Engineer: The target is a PilZ domain-containing protein from Nitrospira: MKTYTIRKTVRTSARCQLCYFCDGSLTTGIVWDLSEVGWRAAGERPVHAGTESTVYMTILEGDQSHNILIDAAVVRWSDGQISGWEILRMDEANRTRLTHFVEKLRAASPTEKVLTGSHP

The starting nanobody, numbered sequentially along its chain, is: QVQLQESGGGLVQAGGSLRLSCAASGYISSIIVVGWYRQAPGKEREFVAAIFRIGYTYYADSVKGRFTISRDNAKNTVYLQMNSLKPEDTAVYYCAALVFGLSFIKRYWGQGTQVTVSS

A model of the two together, with the target as the first chain:
Amino acid sequence: MKTYTIRKTVRTSARCQLCYFCDGSLTTGIVWDLSEVGWRAAGERPVHAGTESTVYMTILEGDQSHNILIDAAVVRWSDGQISGWEILRMDEANRTRLTHFVEKLRAASPTEKVLTGSHP
Amino acid sequence: QVQLQESGGGLVQAGGSLRLSCAASGYISSIIVVGWYRQAPGKEREFVAAIFRIGYTYYADSVKGRFTISRDNAKNTVYLQMNSLKPEDTAVYYCAALVFGLSFIKRYWGQGTQVTVSS
Repeated sequence: MKTYTIRKTVRTSARCQLCYFCDGSLTTGIVWDLSEVGWRAAGERPVHAGTESTVYMTILEGDQSHNILIDAAVVRWSDGQISGWEILRMDEANRTRLTHFVEKLRAASPTEKVLTGSHP
Repeated sequence: QVQLQESGGGLVQAGGSLRLSCAASGYISSIIVVGWYRQAPGKEREFVAAIFRIGYTYYADSVKGRFTISRDNAKNTVYLQMNSLKPEDTAVYYCAALVFGLSFIKRYWGQGTQVTVSS
């Protein structure tokens, strides 16, 4: 049985960037979509599914930057330099900051608008 | 723009110690991590240690327990304390900074400082 996951991720483009340690190398990436539980990102090099890392996330809001530490996240799937990540562990302060940022993005995102005429 | 200036390299006998410095100038408020890399003749540049703005540190396995990375925020300087040096540690050591940019994270390099460990 195939499950349908309705996920309202928010496009974050260049406003949300990552730095993490992968295969003995300090690696960077850009978050494409973000939720309270994970993200889809493009990295400067491929990562393998199952890779686990501490992730340092930097977000820009206006002219200010904010840092969010994800103590552990895991790559759930990888397709070239694009990968999907799940948060495994982060402290409460960082989780609150992430949640607040995601909620602000959803409120401002065109992808969360209700489309007229979606019903026949 | 970020400029990085390494110093503190030199010649030392095996078992000795050196402290490398990486002074950062320019648009330093956007630096998110500073790292040290090294390159021995004929080899690829390899990671040594890094310190994130929030204090998190990483070390290569080959230097754990012997090298310590630290930061002096007042001087905008990152240090690499290298103890129990071995001939295998001989290399040019480079400081690198990852900087949060408008569209991308950008990597800046210092000029390098030579460390030579004699047996």

Analyst: All structures and binding outcomes here come from prediction, not measurement.

Engineer: The first round changes the binder with F52N in CDR2 and L98K in CDR3. What happens?

Analyst: Computed binding goes down sharply. In the start, F52 rests against target C19 and Y56, and L98 against target L26; the variant cannot be placed reliably. Polar replacements probably suit this hydrophobic patch poorly, though neither change is isolated.

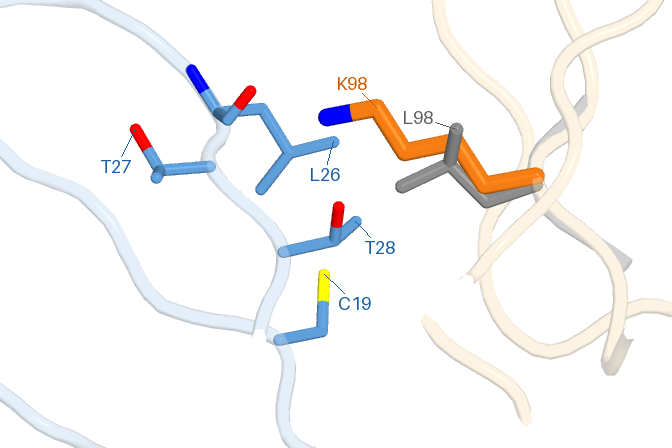
L98K overlaid on the earlier pose near target C19, L26 and T28, with the old side chain gray, the new orange and target residues blue. Throughout, dashed lines are the polar contacts of just the one model drawn; some don't hold up in repeat predictions, and the text doesn't count them.

Engineer: What about Y58K in CDR2?

Analyst: It ranks higher and becomes the incumbent. Like the tyrosine, lysine lies against target F21, presumably through its hydrocarbon stem. Binder L98 trades target L26 for C19 and T28, while binder F100 trades target L60 for L18. The benefit may come from that rearrangement.

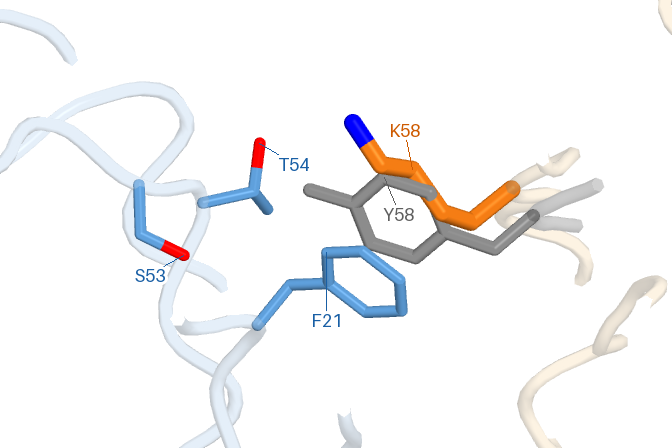
Y58K beside target F21, S53 and T54.

Engineer: Keeping K58, how do Y56H in CDR2 and I105L in CDR3 fare?

Analyst: The pair ranks lower. Binder position 56 leaves target T54 to pack and hydrogen-bond with target Y56, and position 105 adds target C19 to Q17 and T28. However, the pose shifts, and losses such as binder F47's contact with target L26 may outweigh the gains.

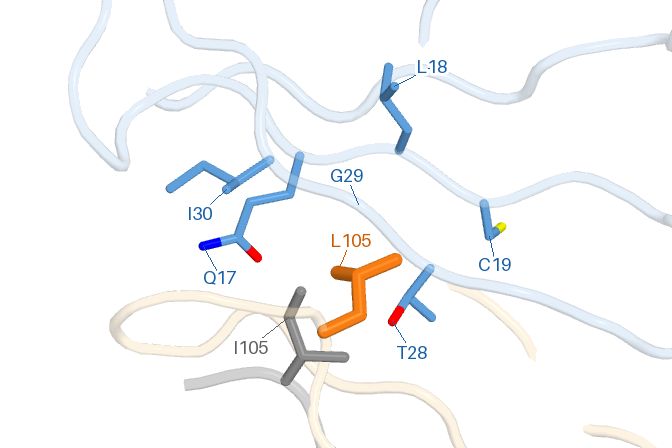
I105L among target Q17, C19 and T28.

Engineer: And S103W with F104T, both in CDR3?

Analyst: The calculation disfavors them. Serine grazes target R15, and the much larger tryptophan still only brushes R15, Q17 and I30. Position 104 loses its backbone hydrogen bond to target Q17, and binder L98 and F100 lose some packing, suggesting a less settled loop.

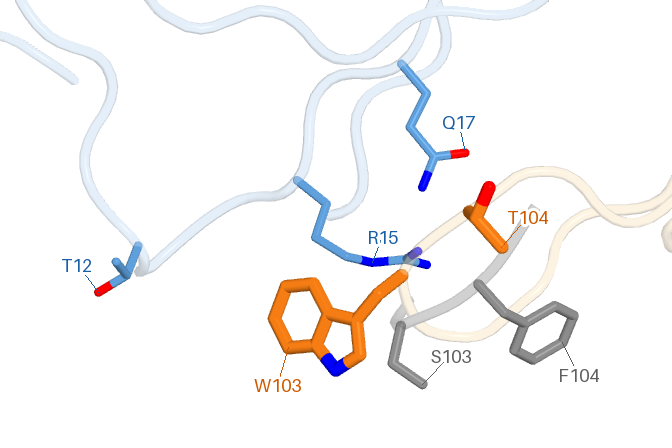
S103W and F104T near target R15 and Q17.

Engineer: What does Y56H do alongside L98D?

Analyst: That variant ranks far lower. No dependable pose replaces the one where binder Y56 meets target T54 and L98 meets target C19 and T28. Burying aspartate's charge could be costly, but the two effects cannot be separated.

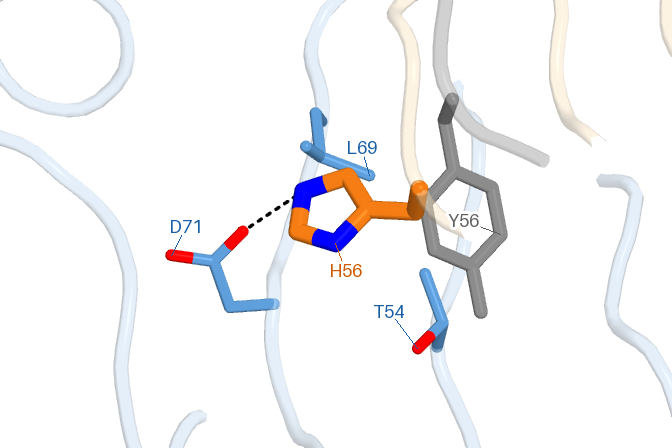
Y56H near target T54, L69 and D71.

Engineer: How about R53D alone, in CDR2?

Analyst: Computed binding goes down. Aspartate hydrogen-bonds to target Y56, which arginine only skims. Yet binder I32 loses that same tyrosine, and F100 loses target L18 and T28. The new bond apparently does not repay the lost packing.

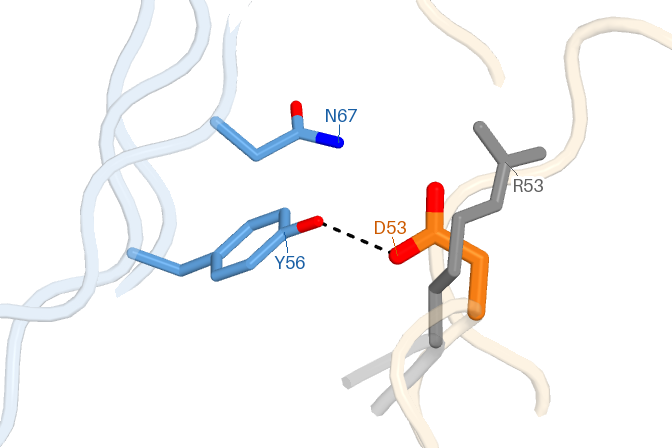
R53D beside target Y56 and N67.

Engineer: This round combines L98G and R107H in CDR3. What is the result?

Analyst: It is strongly disfavored, and its placement is uncertain. Glycine removes the side chain lying against target C19 and T28. The incumbent's R107 hydrogen-bonds to the target's L26 backbone and forms a salt bridge with E44, which a shorter, mostly neutral histidine would probably struggle to reproduce. Either loss could matter.

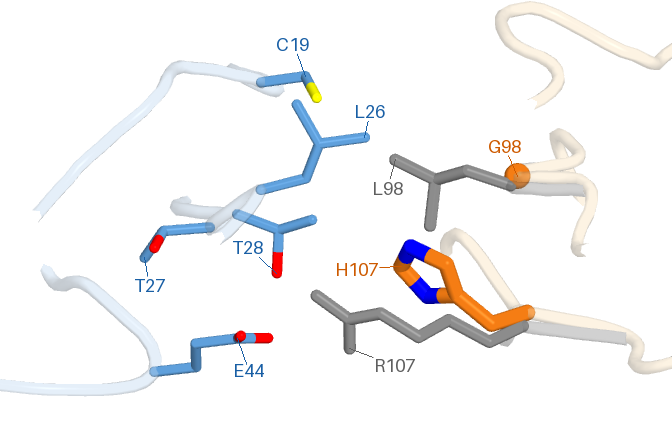
R107H and L98G overlaid on the earlier pose near target C19, L26, T28 and E44.

Engineer: What follows from L102S in CDR3?

Analyst: The design ranks lower. Leucine packs against target L60, whereas serine finds no stable partner, and binder L98 also loses target C19 and T28. The leucine pairing may help seat the loop.

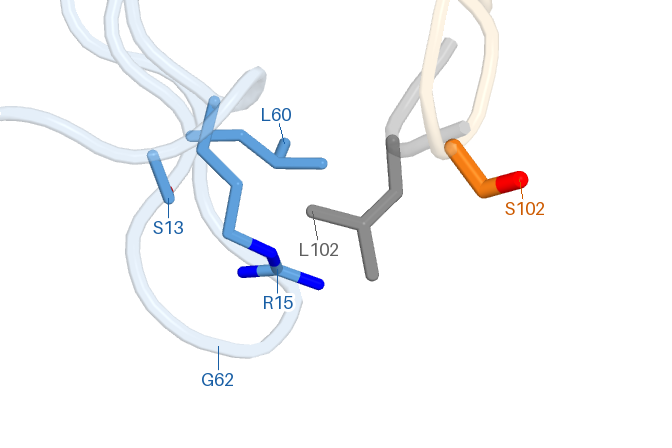
L102S near target R15, L60 and G62.

Engineer: And F100T with S103Y in the same loop?

Analyst: Computed binding drops steeply. F100 spans target Q17, L18, T28 and T58, while S103 hardly reaches target R15. Losing the broad ring contact may contribute, but there is no trustworthy pose to show what either replacement does.

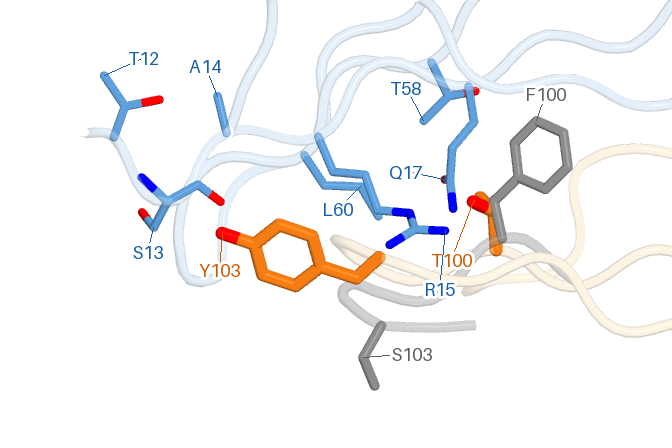
F100T and S103Y overlaid on the earlier pose near target R15, Q17 and T58.

Engineer: How does F100S fare by itself?

Analyst: It is disfavored. Serine only brushes target Q17 and T58. Binder F52 loses target C19, and L98 moves from target C19 and T28 to L26. A small polar side chain seems a poor substitute for nonpolar packing here.

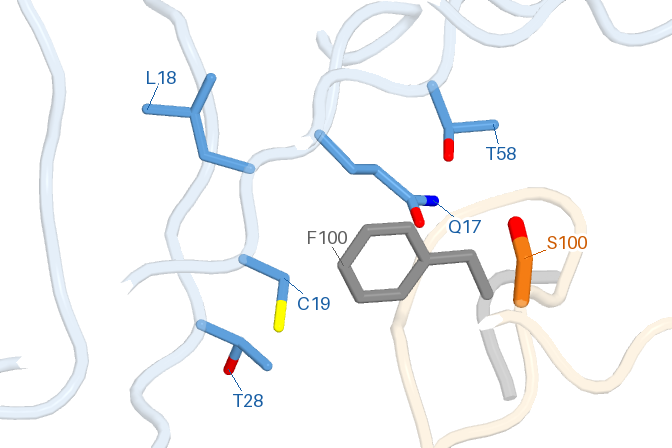
F100S among target Q17, L18, T28 and T58.

Engineer: Back in CDR2, what about Y56R?

Analyst: It ranks far below the incumbent. Packing against target T54 becomes a hydrogen bond to it, and binder F100 loses target T28. Stripping water from arginine may be costly, but these contacts do not explain so large a fall.

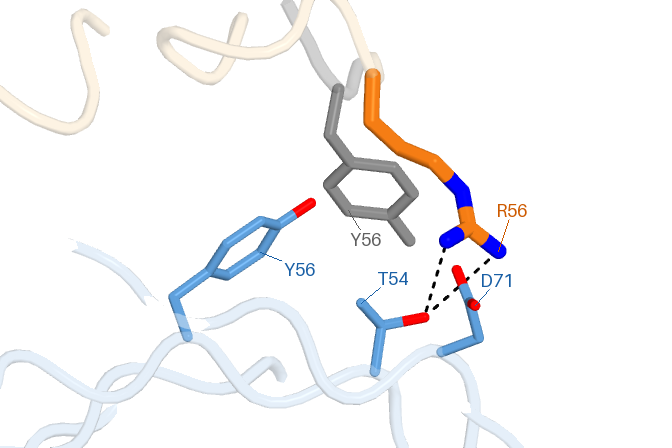
Y56R near target T54, Y56 and D71.

Engineer: And R53Y?

Analyst: Computed binding declines. The tyrosine makes only glancing contact with target Y56 and N67, so it seems to add little over arginine. Meanwhile, binder L98 loses target C19 and T28, and F100 loses target L18.

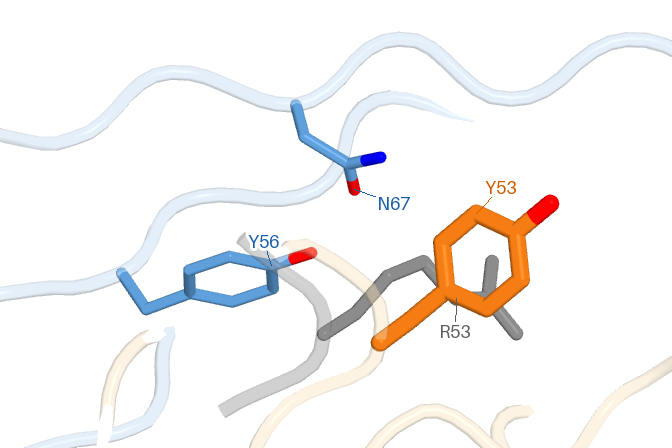
R53Y beside target Y56 and N67.

Engineer: What happens with L102N and S103Q together?

Analyst: They rank lower. Position 103 gains a backbone hydrogen bond to target Q17, but asparagine merely skims target R15, Q17 and L60, where leucine packs against L60. Binder I32 and L98 lose packing too. As with L102S, polarity at 102 looks unhelpful.

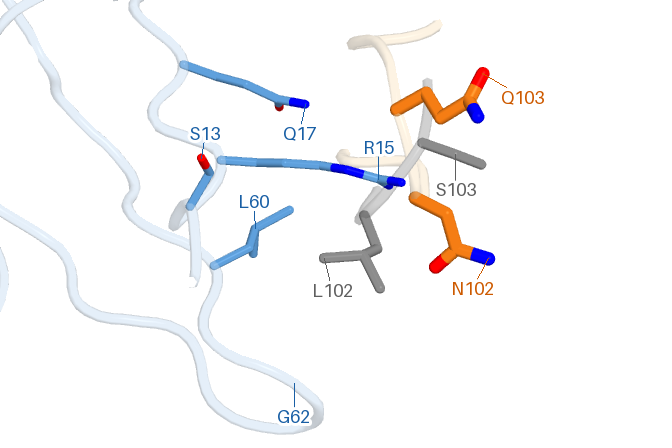
L102N and S103Q near target R15, Q17 and L60.

Engineer: How about F100P with F104G?

Analyst: Computed binding goes up, making this the incumbent. Proline retains the packing against target T58, while position 104 gives up its backbone hydrogen bond and just brushes target Q17 and I30. Binder L98 exchanges target C19 and T28 for L26, and L102 loses target L60. These contacts do not explain the gain. Proline's rigidity and glycine's freedom may allow a better loop shape, but neither earns separate credit.

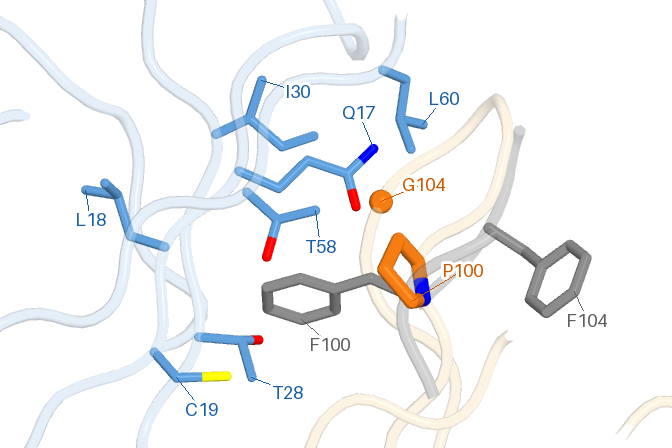
F100P and F104G near target Q17, I30 and T58.

Engineer: With K58, P100 and G104 carried forward, what do R53F and Y56H do?

Analyst: The calculation favors them, and both join the incumbent. F53 packs against target N67, which arginine only grazes. H56 leaves target T54, hydrogen-bonds to target Y56 and packs against it and L69. Binder V33, A50 and F52 gain target L26, although I32 loses target Y56. Since the earlier pairs containing Y56H rank lower, its value may depend on the surrounding sequence.

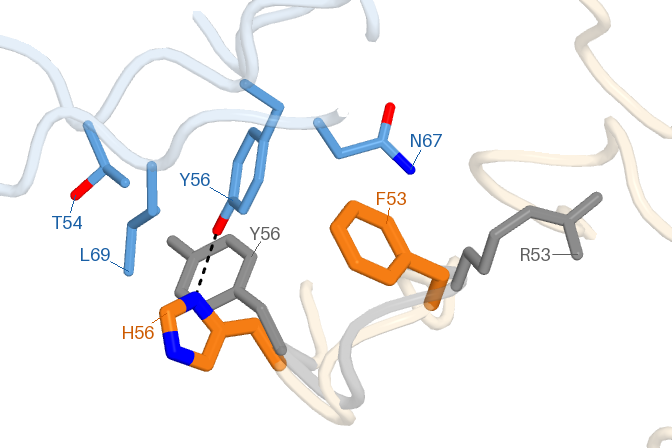
Y56H and R53F among target T54, Y56, N67 and L69.

Engineer: On that design, what about Y27E in CDR1 with R107S?

Analyst: The variant ranks lower. Neither residue at binder position 27 steadily touches the target. Serine at 107 loses both the salt bridge to target E44 and the hydrogen bond to the L26 backbone, making it the likelier cause.

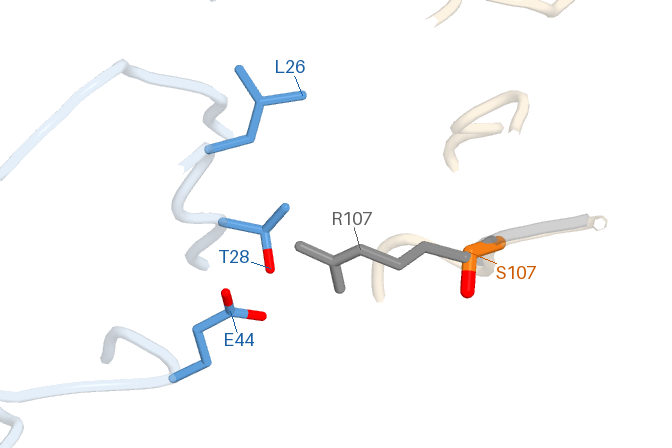
R107S near target L26, T28 and E44.

Engineer: Which design is best overall?

Analyst: The one carrying R53F, Y56H, Y58K, F100P and F104G, which ranks far above the start and has a confidently predicted interface: QVQLQESGGGLVQAGGSLRLSCAASGYISSIIVVGWYRQAPGKEREFVAAIFFIGHTKYADSVKGRFTISRDNAKNTVYLQMNSLKPEDTAVYYCAALVPGLSGIKRYWGQGTQVTVSS

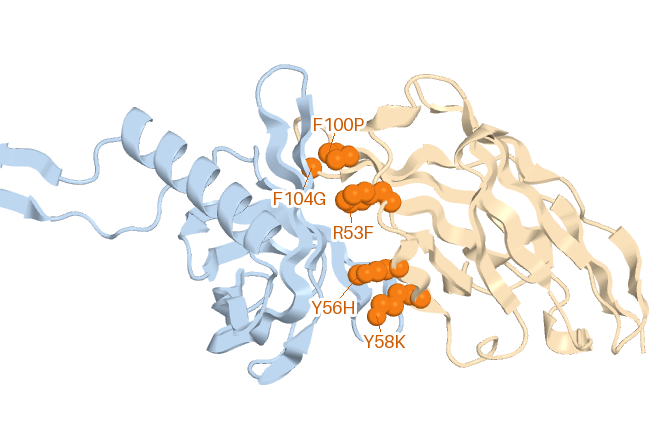
The final complex, with the target pale blue, the binder pale orange and side chains that differ from the start as orange spheres.

Engineer: What does this target want from a binder?

Analyst: The predictions favor largely nonpolar packing across its strands. Binder V33, F47, A50 and F52 gather around target L26, F47 and K58 meet target F21, and I32 meets target C19. In CDR2, rings and hydrophobic side chains at F52, F53, I54 and H56 cover target Y56, N67 and L69, with histidine adding a hydrogen bond.

In CDR3, they favor proline at 100, against target T58 and L60, paired with glycine at 104. Binder G101 makes a backbone hydrogen bond to target Q17, I105 packs against target Q17 and T28, and the long, positive R107 reaches target E44 and the L26 backbone.

They disfavor variants with charge or glycine at binder 98, small polar residues at 100 or 102, arginine at 56, or no arginine at 107, though several of these lessons rest on paired changes. An added hydrogen bond does not reliably raise computed binding when packing is lost elsewhere.